A nanobody against the ATP synthase epsilon chain

A surface that mixes nonpolar side chains with amides and charged groups sets a binder two tasks: to shield the oily parts from water, and to offer partners to any polar groups it buries. The ATP synthase epsilon chain from Planctomycetota presents such a site, made of strands, loops and a stretch of helix.

The target sequence, which may be one domain of the protein, is: MADLRLVLVTPEKTLFDRPVASLQVPLFDGGAGVYPGRAPLVGRLGAGVLRLRGAGGESESYFIDGGFVQVKGPVVSVLTNSAVECGQISRRVAQQQLSAVLAERAALDEEYRSKARRIETARRRLQAAGRE

The starting binder, a nanobody (VHH), is: QVQLVESGGGLVQAGGSLRLSCAASGSISNILAMGWYRQAPGKQRELVAAILFNDNPLYADSVKGRFTLSRDNAKNTVYLQMNSLKPEDTAVYYCNVELGDSYWGQGTQVTVSS

Modelled complex:
């Protein structure tokens, strides 16, 4: 009976601010935060798919590039640098992006760590691109 | 490119205080979060405190009430005031900036003696 509200924001703008019936967020450790439920009050998010079901039964999915989730009462705030609806992701373009990141050279430890993170993000974006 | 400059670590007796600072410079538009993680020998890096772009702070349960995170927006600098330090707080503390990718400082040692 408690109405859950999702607020999906970037530093520049609010992308989504509506009631939702249910919500799954991609946790940093690879698990899923599920709302309503016994999800963490605050958590770090990984790159992955945020899934929601709207109050009218509609399903929506967004690919987010990491971030944080905060819960304050019925409001779940997801703070991220970018979000794109999964249906808007071109599988061909996502594959090209993955191939490009894989081909990058890294010589320093920080460059290797950055490349590894970007590979994982690109891989998950390709997976989120959906049906062929 | 982002540069992070950490300072303020050192050796302190249990019950003492230290103040860490981290200044970010370079291409730092649209910072999602700034803060600190720590890693003790043989342990995984864990969140200590972070401040998000909506000015909400996050703290690990183990440091709540003892550590205070603050920010100087004009300098893109965050400060971690660490009070009532315990030997369990001994670790390398890393500054972190989230900008779509993660940027990390070199780390500063904090050692709390009995």
């Amino acid at each position: 009976m408690a109405d859950l509200r999702l607020v999906l924001v970037t530093p520049e703008k609010t992308l989504f601010d509506r009631p939702v019936a249910s919500l799954q967020v991609p946790l940093f450790d690879g698990g899923a935060g599920v709302y309503p439920g016994r999800a963490p009050l605050v958590g770090r998010l990984g790159a992955g798919v945020l899934r929601l079901r709207g109050a009218g039964g509609e399903s929506e999915s967004y690919f987010i590039d990491g971030g944080f989730v905060q819960v304050k009462g019925p409001v779940v705030s997801v703070l991220t640098n970018s979000a794109v609806e999964c249906g808007q992701i071109s599988r061909r373009v996502a594959q090209q992006q993955l191939s490009a990141v894989l081909a990058e050279r890294a010589a320093l430890d920080e460059e290797y760590r950055s490349k590894a993170r970007r590979i994982e993000t690109a891989r998950r974006r390709l997976q989120a691109a959906g049906r062929e | 490119q982002v540069q992070l400059v950490e300072s303020g670590g050192g050796l302190v007796q249990a019950g003492g205080s230290l103040r860490l600072s981290c200044a970010a410079s370079g291409s730092i538009s649209n910072i999602l979060a700034m803060g600190w993680y720590r890693q003790a020998p043989g342990k995984q890096r864990e969140l200590v405190a972070a401040i998000l772009f909506n000015d909400n702070p996050l703290y690990a349960d183990s440091v709540k009430g003892r550590f205070t995170l603050s920010r100087d927006n004009a300098k893109n600098t965050v400060y971690l005031q660490m009070n009532s330090l315990k030997p369990e707080d001994t670790a390398v503390y890393y500054c972190n900036v989230e900008l779509g990718d993660s940027y990390w400082g070199q780390g500063t040692q904090v050692t709390v003696s009995s």

All structures and binding effects described here are computed predictions, not laboratory measurements. Residues are numbered sequentially along each chain, not by an antibody scheme. Each mutant is made from, and compared with, the baseline, meaning the best design so far. The starting nanobody cannot be placed reliably on the target.

The L58M mutant, in CDR2, is expected to bind about as well as the start. Neither has a dependable pose, so there are no contacts to compare, and the binder keeps Leu58.

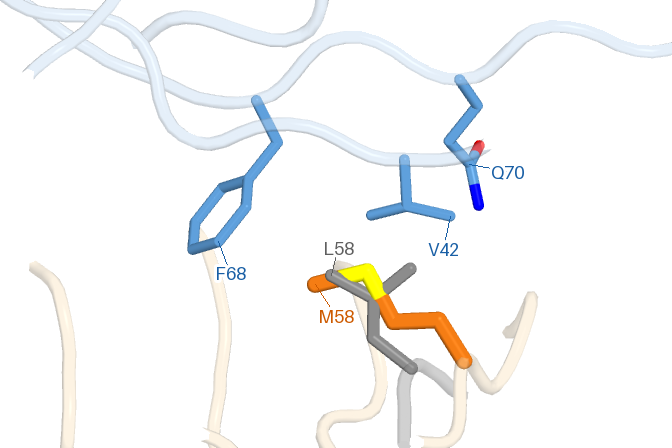
L58M with target Val42, Phe68 and Gln70, the old side chain in gray, the new in orange and target residues in blue. Dashes in these pictures mark polar contacts in a single prediction; a bond that most other predictions lack is treated as absent in the text.

With L99K, in CDR3, the nanobody is expected to be a far stronger binder. It now takes a defined position, yet Lys99 only grazes target Asn81, so direct contact does not explain the gain. This mutant becomes the baseline.

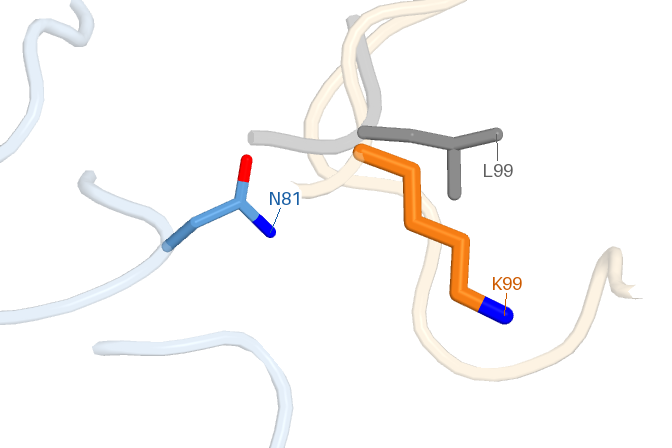
L99K with target Asn81.

The CDR3 swap E98D is expected to give a far weaker binder. Asp98 keeps the salt bridge that Glu98 makes to target Arg44 and adds contact with target Phe68, but binder Leu32 loses target Leu79. In this baseline, maintaining the bridge with a shorter side chain may disturb packing elsewhere.

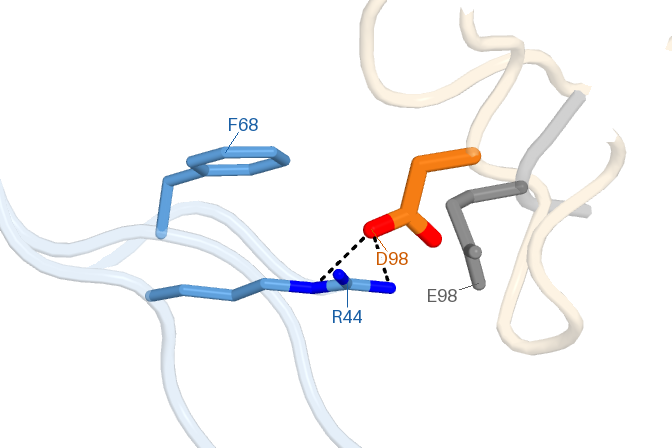
E98D with target Arg44 and Phe68.

F53L, in CDR2, is expected to weaken binding greatly. Phe53 lies across target Val9, Thr10, Pro11 and Leu79, whereas leucine reaches only the latter two. Binder Leu32 also loses target Phe68, and binder Asn54 its hydrogen bond to target Gln70. The patch seems to need the breadth of a ring as well as its oiliness.

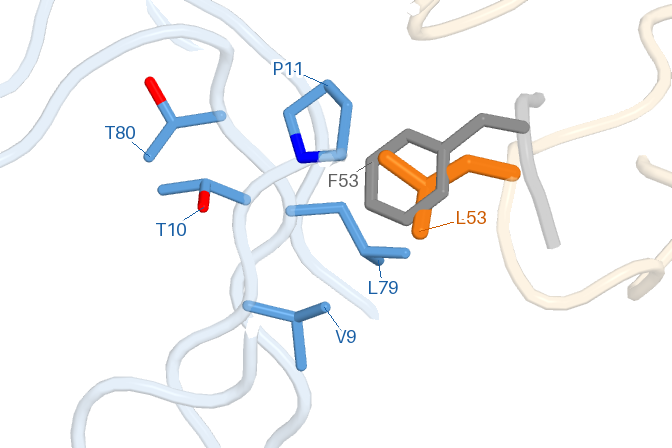
F53L with target Val9, Thr10, Pro11 and Leu79.

A mutant combining N30D and I31G in CDR1 with E98V is expected to be a much weaker binder, and has no settled pose. In the baseline, Asn30 and Ile31 only brush the target loop around Pro11, while Glu98 pairs with target Arg44. Valine cannot form that bridge, though any of the three swaps may contribute.

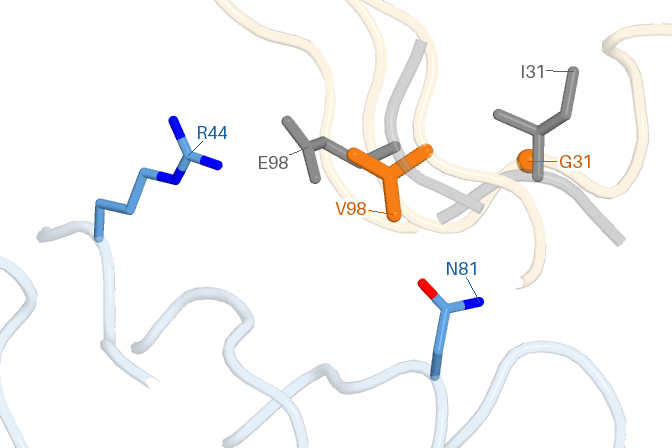
E98V and I31G laid onto the baseline pose, with target Arg44 and Asn81.

L52A, in CDR2, is expected to make a weaker binder. Leu52 rests against target Phe68, Gln70 and Leu79, while alanine scarcely reaches Leu79. Binder Leu47 takes up contact with Phe68 as binder Leu32 loses it, and the hydrogen bonds from binder Tyr37 and Asn54 to target Arg44 and Gln70 disappear. Removing bulk without replacing it probably loosens the fit.

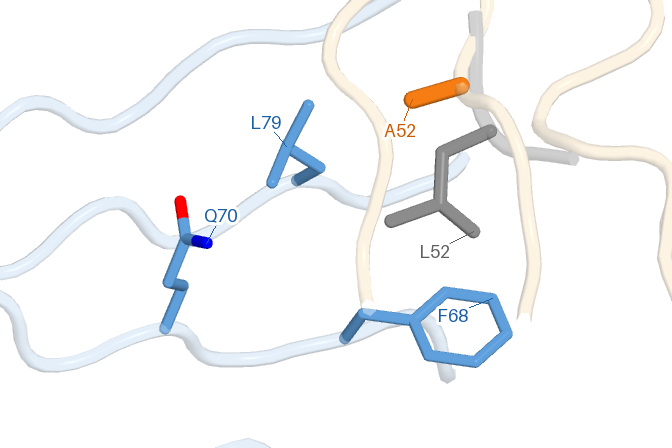
L52A with target Phe68, Gln70 and Leu79.

For L52R, a far weaker binder is expected. No reliable pose remains, plausibly because a long, charged side chain is hard to bury where leucine meets target Phe68 and Leu79.

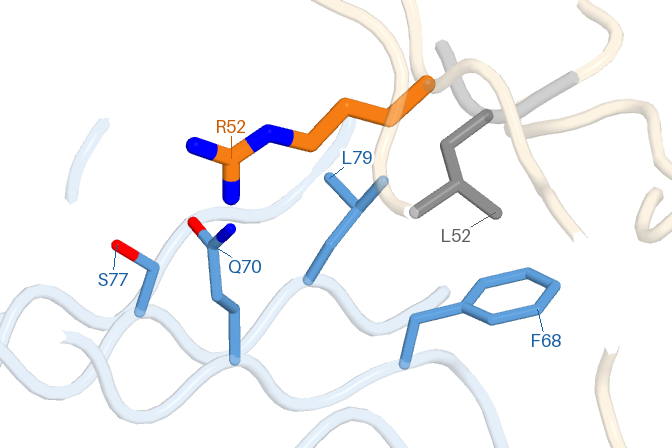
L52R with target Phe68, Gln70, Ser77 and Leu79.

Together, A33D, N54Q and S102A, one in each CDR, are expected to weaken binding sharply, leaving the placement uncertain. In the baseline, Ala33 sits against target Phe68, Asn54 hydrogen-bonds to target Gln70 and touches Leu79, and Ser102 makes only glancing contacts. A carboxylate against the aromatic ring is a reasonable suspect, but its effect is not isolated.

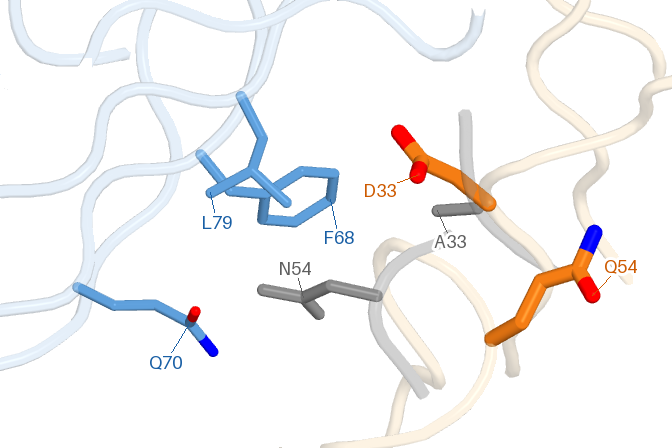
N54Q and A33D laid onto the baseline pose, with target Phe68, Gln70 and Leu79.

The mutant carrying N30S, L52I and E98Y is expected to be a far weaker binder, with no trustworthy pose. Isoleucine branches differently from the leucine that meets target Phe68, and tyrosine lacks the charge to pair with target Arg44. Their shares cannot be separated from that of the peripheral Asn30 swap.

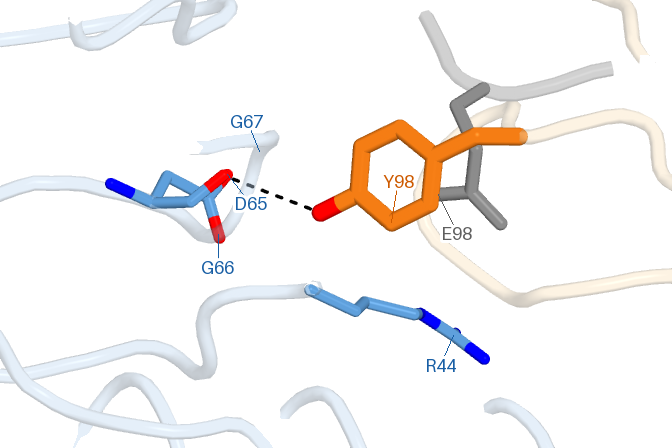
E98Y with target Arg44, Asp65, Gly66 and Gly67.

S102D leaves expected binding essentially unchanged. Ser102 skims target Arg44, Glu110 and Arg117, and aspartate forms a salt bridge with Arg44. The cost of drawing both charges out of water may cancel their attraction. The baseline keeps serine.

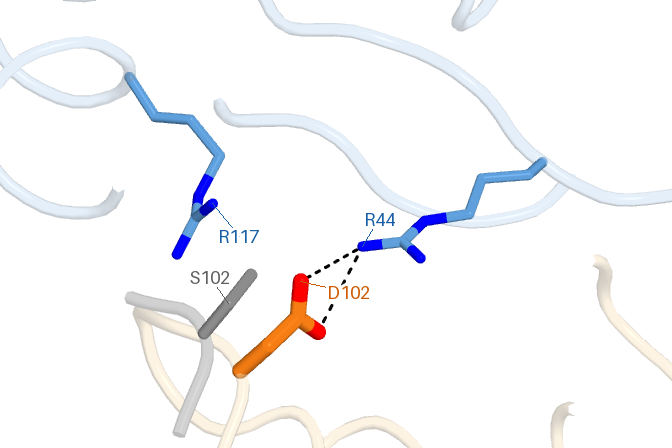
S102D with target Arg44 and Arg117.

With L58T, the nanobody is expected to be a much weaker binder. Leu58 covers target Val42 and Phe68, and the mutant finds no convincing position. Threonine is probably too short and polar for this nonpolar pair.

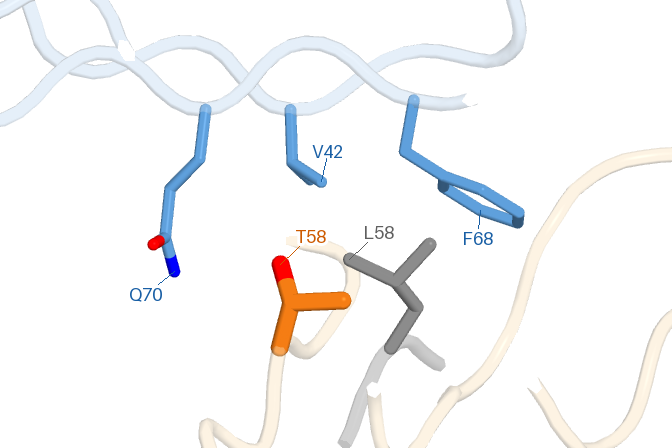
L58T with target Val42, Phe68 and Gln70.

G100F, in CDR3, is expected to yield a weaker binder. The backbone hydrogen bond from Gly100 to target Asn81 gives way to packing against that residue, while the backbone of binder Lys99 bonds to it instead. A wholly nonpolar ring may be a poor neighbor for this amide.

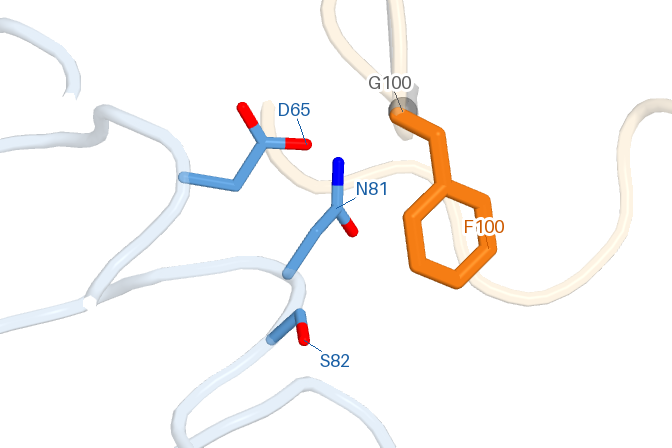
G100F with target Asp65, Asn81 and Ser82.

Combining L32R in CDR1 with E98L and D101Y is expected to give a far weaker binder, one that cannot be confidently placed. Baseline Leu32 nestles among target Phe68, Leu79, Thr80 and Asn81. Glu98 pairs with target Arg44, and Asp101 pairs with target Arg117 and hydrogen-bonds to target Ser114. The swaps remove both acids and put charge into a packed position, and either change could be costly.

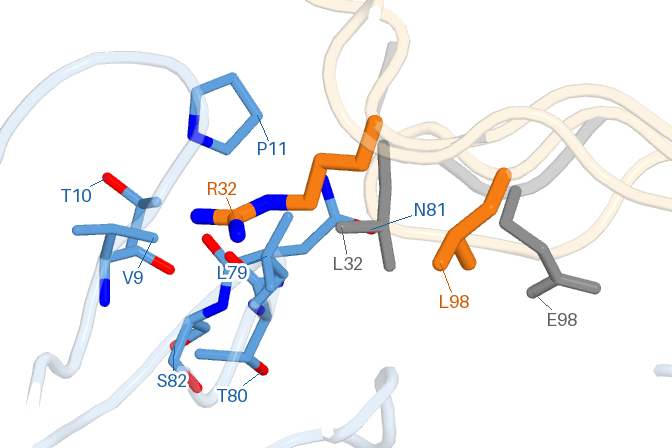
L32R and E98L laid onto the baseline pose, with target Val9 to Pro11 and Leu79 to Ser82.

The mutant carrying L52A, N56M and G100H is expected to be a stronger binder. Met56 trades asparagine's hydrogen bond to target Gln70 for packing across Val42, Phe68, Val69 and Gln70. Ala52 retains only target Phe68, and His100 lies against target Asn81 in place of glycine's backbone bond.

Elsewhere, binder Ala50 gains target Phe68, Leu58 reaches target Arg44, and Ser102 hydrogen-bonds to target Arg117. Binder Leu32, Asn54 and Asp101 lose their respective links to target Phe68, Gln70 and Ser114. Since L52A alone is unfavorable, methionine may cover surface that leucine vacates, but no single swap can be credited. All three enter the baseline.

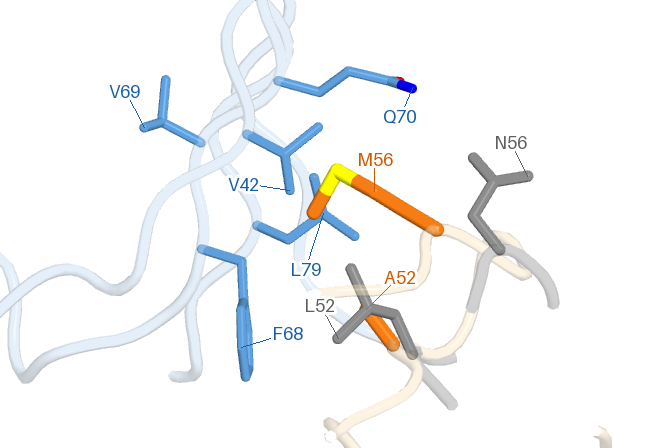
N56M and L52A with target Val42, Phe68, Val69, Gln70 and Leu79.

F53N is expected to produce a far weaker binder, without a dependable pose. A small amide presumably cannot replace the ring spanning target Val9, Thr10, Pro11 and Leu79, which even leucine covers only partly.

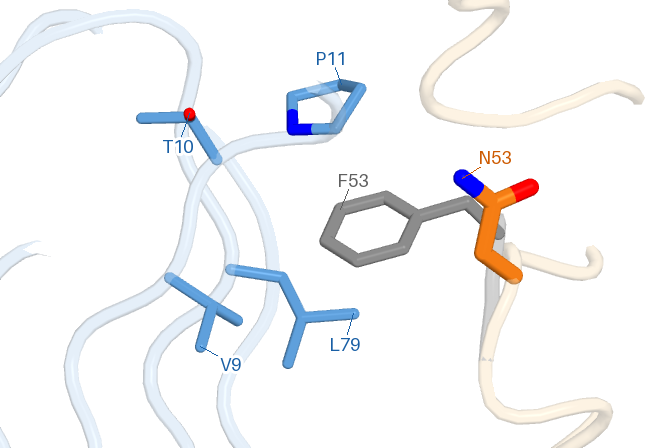
F53N laid onto the baseline pose, with target Val9, Thr10, Pro11 and Leu79.

Made on the present baseline, E98D is expected to give a stronger binder. Here Glu98 pairs with target Arg117 rather than Arg44, and aspartate exchanges that bridge for a hydrogen bond to target Asn81. Binder His100 adds a backbone bond to Asn81, while binder Ser102 loses its bond to Arg117. The swap that earlier cost so much apparently suits the rearranged contacts of CDR3, and it is carried forward.

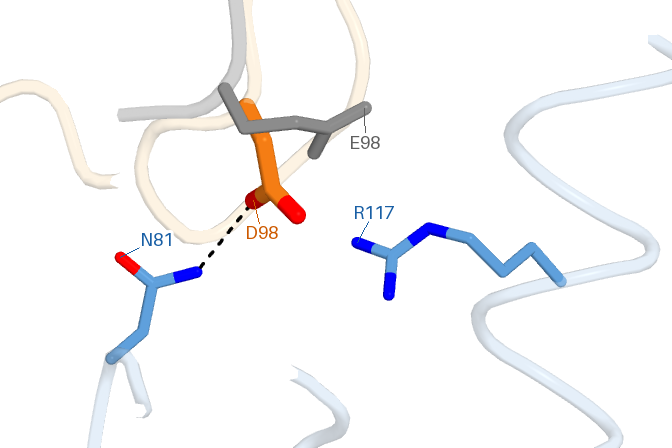
E98D with target Asn81 and Arg117.

The L32F mutant is expected to be a weaker binder. Phenylalanine keeps leucine's contacts with target Thr80 and Asn81, gives up Leu79 and adds Pro11, Gly67 and Phe68. The pose shifts: binder Leu47 gains target Gly43 and Phe68, and Leu58 gains target Gln70, while binder Asn30 and Met56 lose target Glu12 and Val42, respectively. Binder Arg45 also leaves the like-charged target Arg113. The larger ring may displace better packing than it creates.

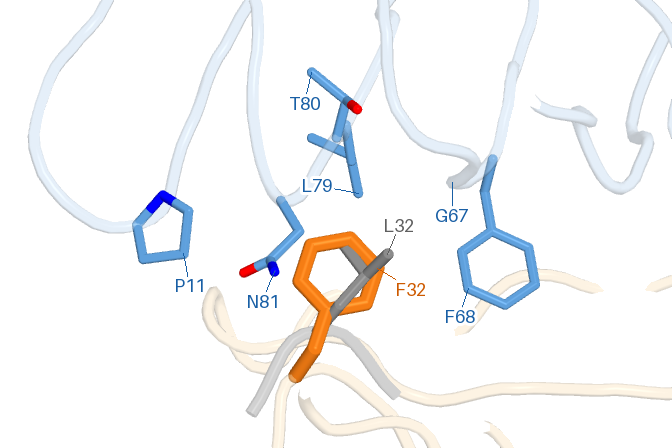
L32F with target Pro11, Gly67, Phe68, Leu79, Thr80 and Asn81.

The best design overall carries L52A, N56M, E98D, L99K and G100H. It is expected to be a far stronger binder than the start, although its interface is predicted with only moderate confidence.

Its sequence is: QVQLVESGGGLVQAGGSLRLSCAASGSISNILAMGWYRQAPGKQRELVAAIAFNDMPLYADSVKGRFTLSRDNAKNTVYLQMNSLKPEDTAVYYCNVDKHDSYWGQGTQVTVSS

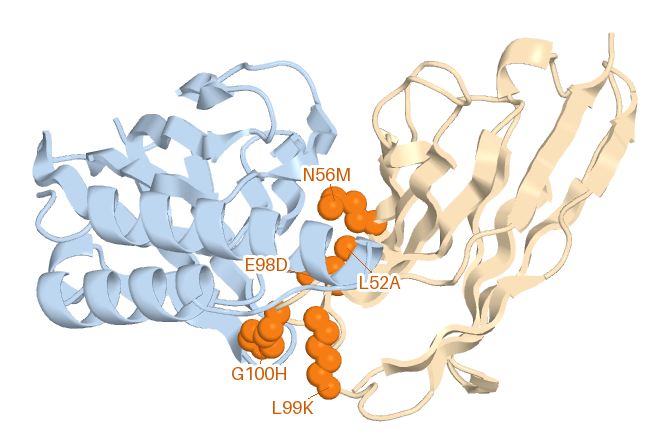
The whole final complex, with the target pale blue, the binder pale orange and side chains that differ from the start as orange spheres.

On this target, the predictions favor closely fitted nonpolar cover for the strands. Binder Phe53 spreads an aromatic ring over target Val9 to Pro11 and Leu79, and binder Leu32 fits beside target Leu79 to Asn81. Binder Met56 and Leu58 extend over target Val42 and Phe68, with the binder's small Ala33 and Ala50 also meeting that ring. Alanine at binder position 52 is favored only in the company of Met56 and His100.

Around this core they favor hydrogen bonds, from binder Asp98 and the His100 backbone to target Asn81, and from framework Tyr37 to target Arg44. Binder Lys99 is strongly favored for reasons the contacts leave open. The preferred length of the acid at position 98 depends on its surroundings, and an extra salt bridge need not help. Binder Arg45 remains near target Arg113, a possible repulsion. In the binder, the predictions argue against shrinking Phe53, enlarging Leu32, putting phenylalanine at position 100, and bringing charged or polar side chains into the packed positions around target Phe68 and Leu79.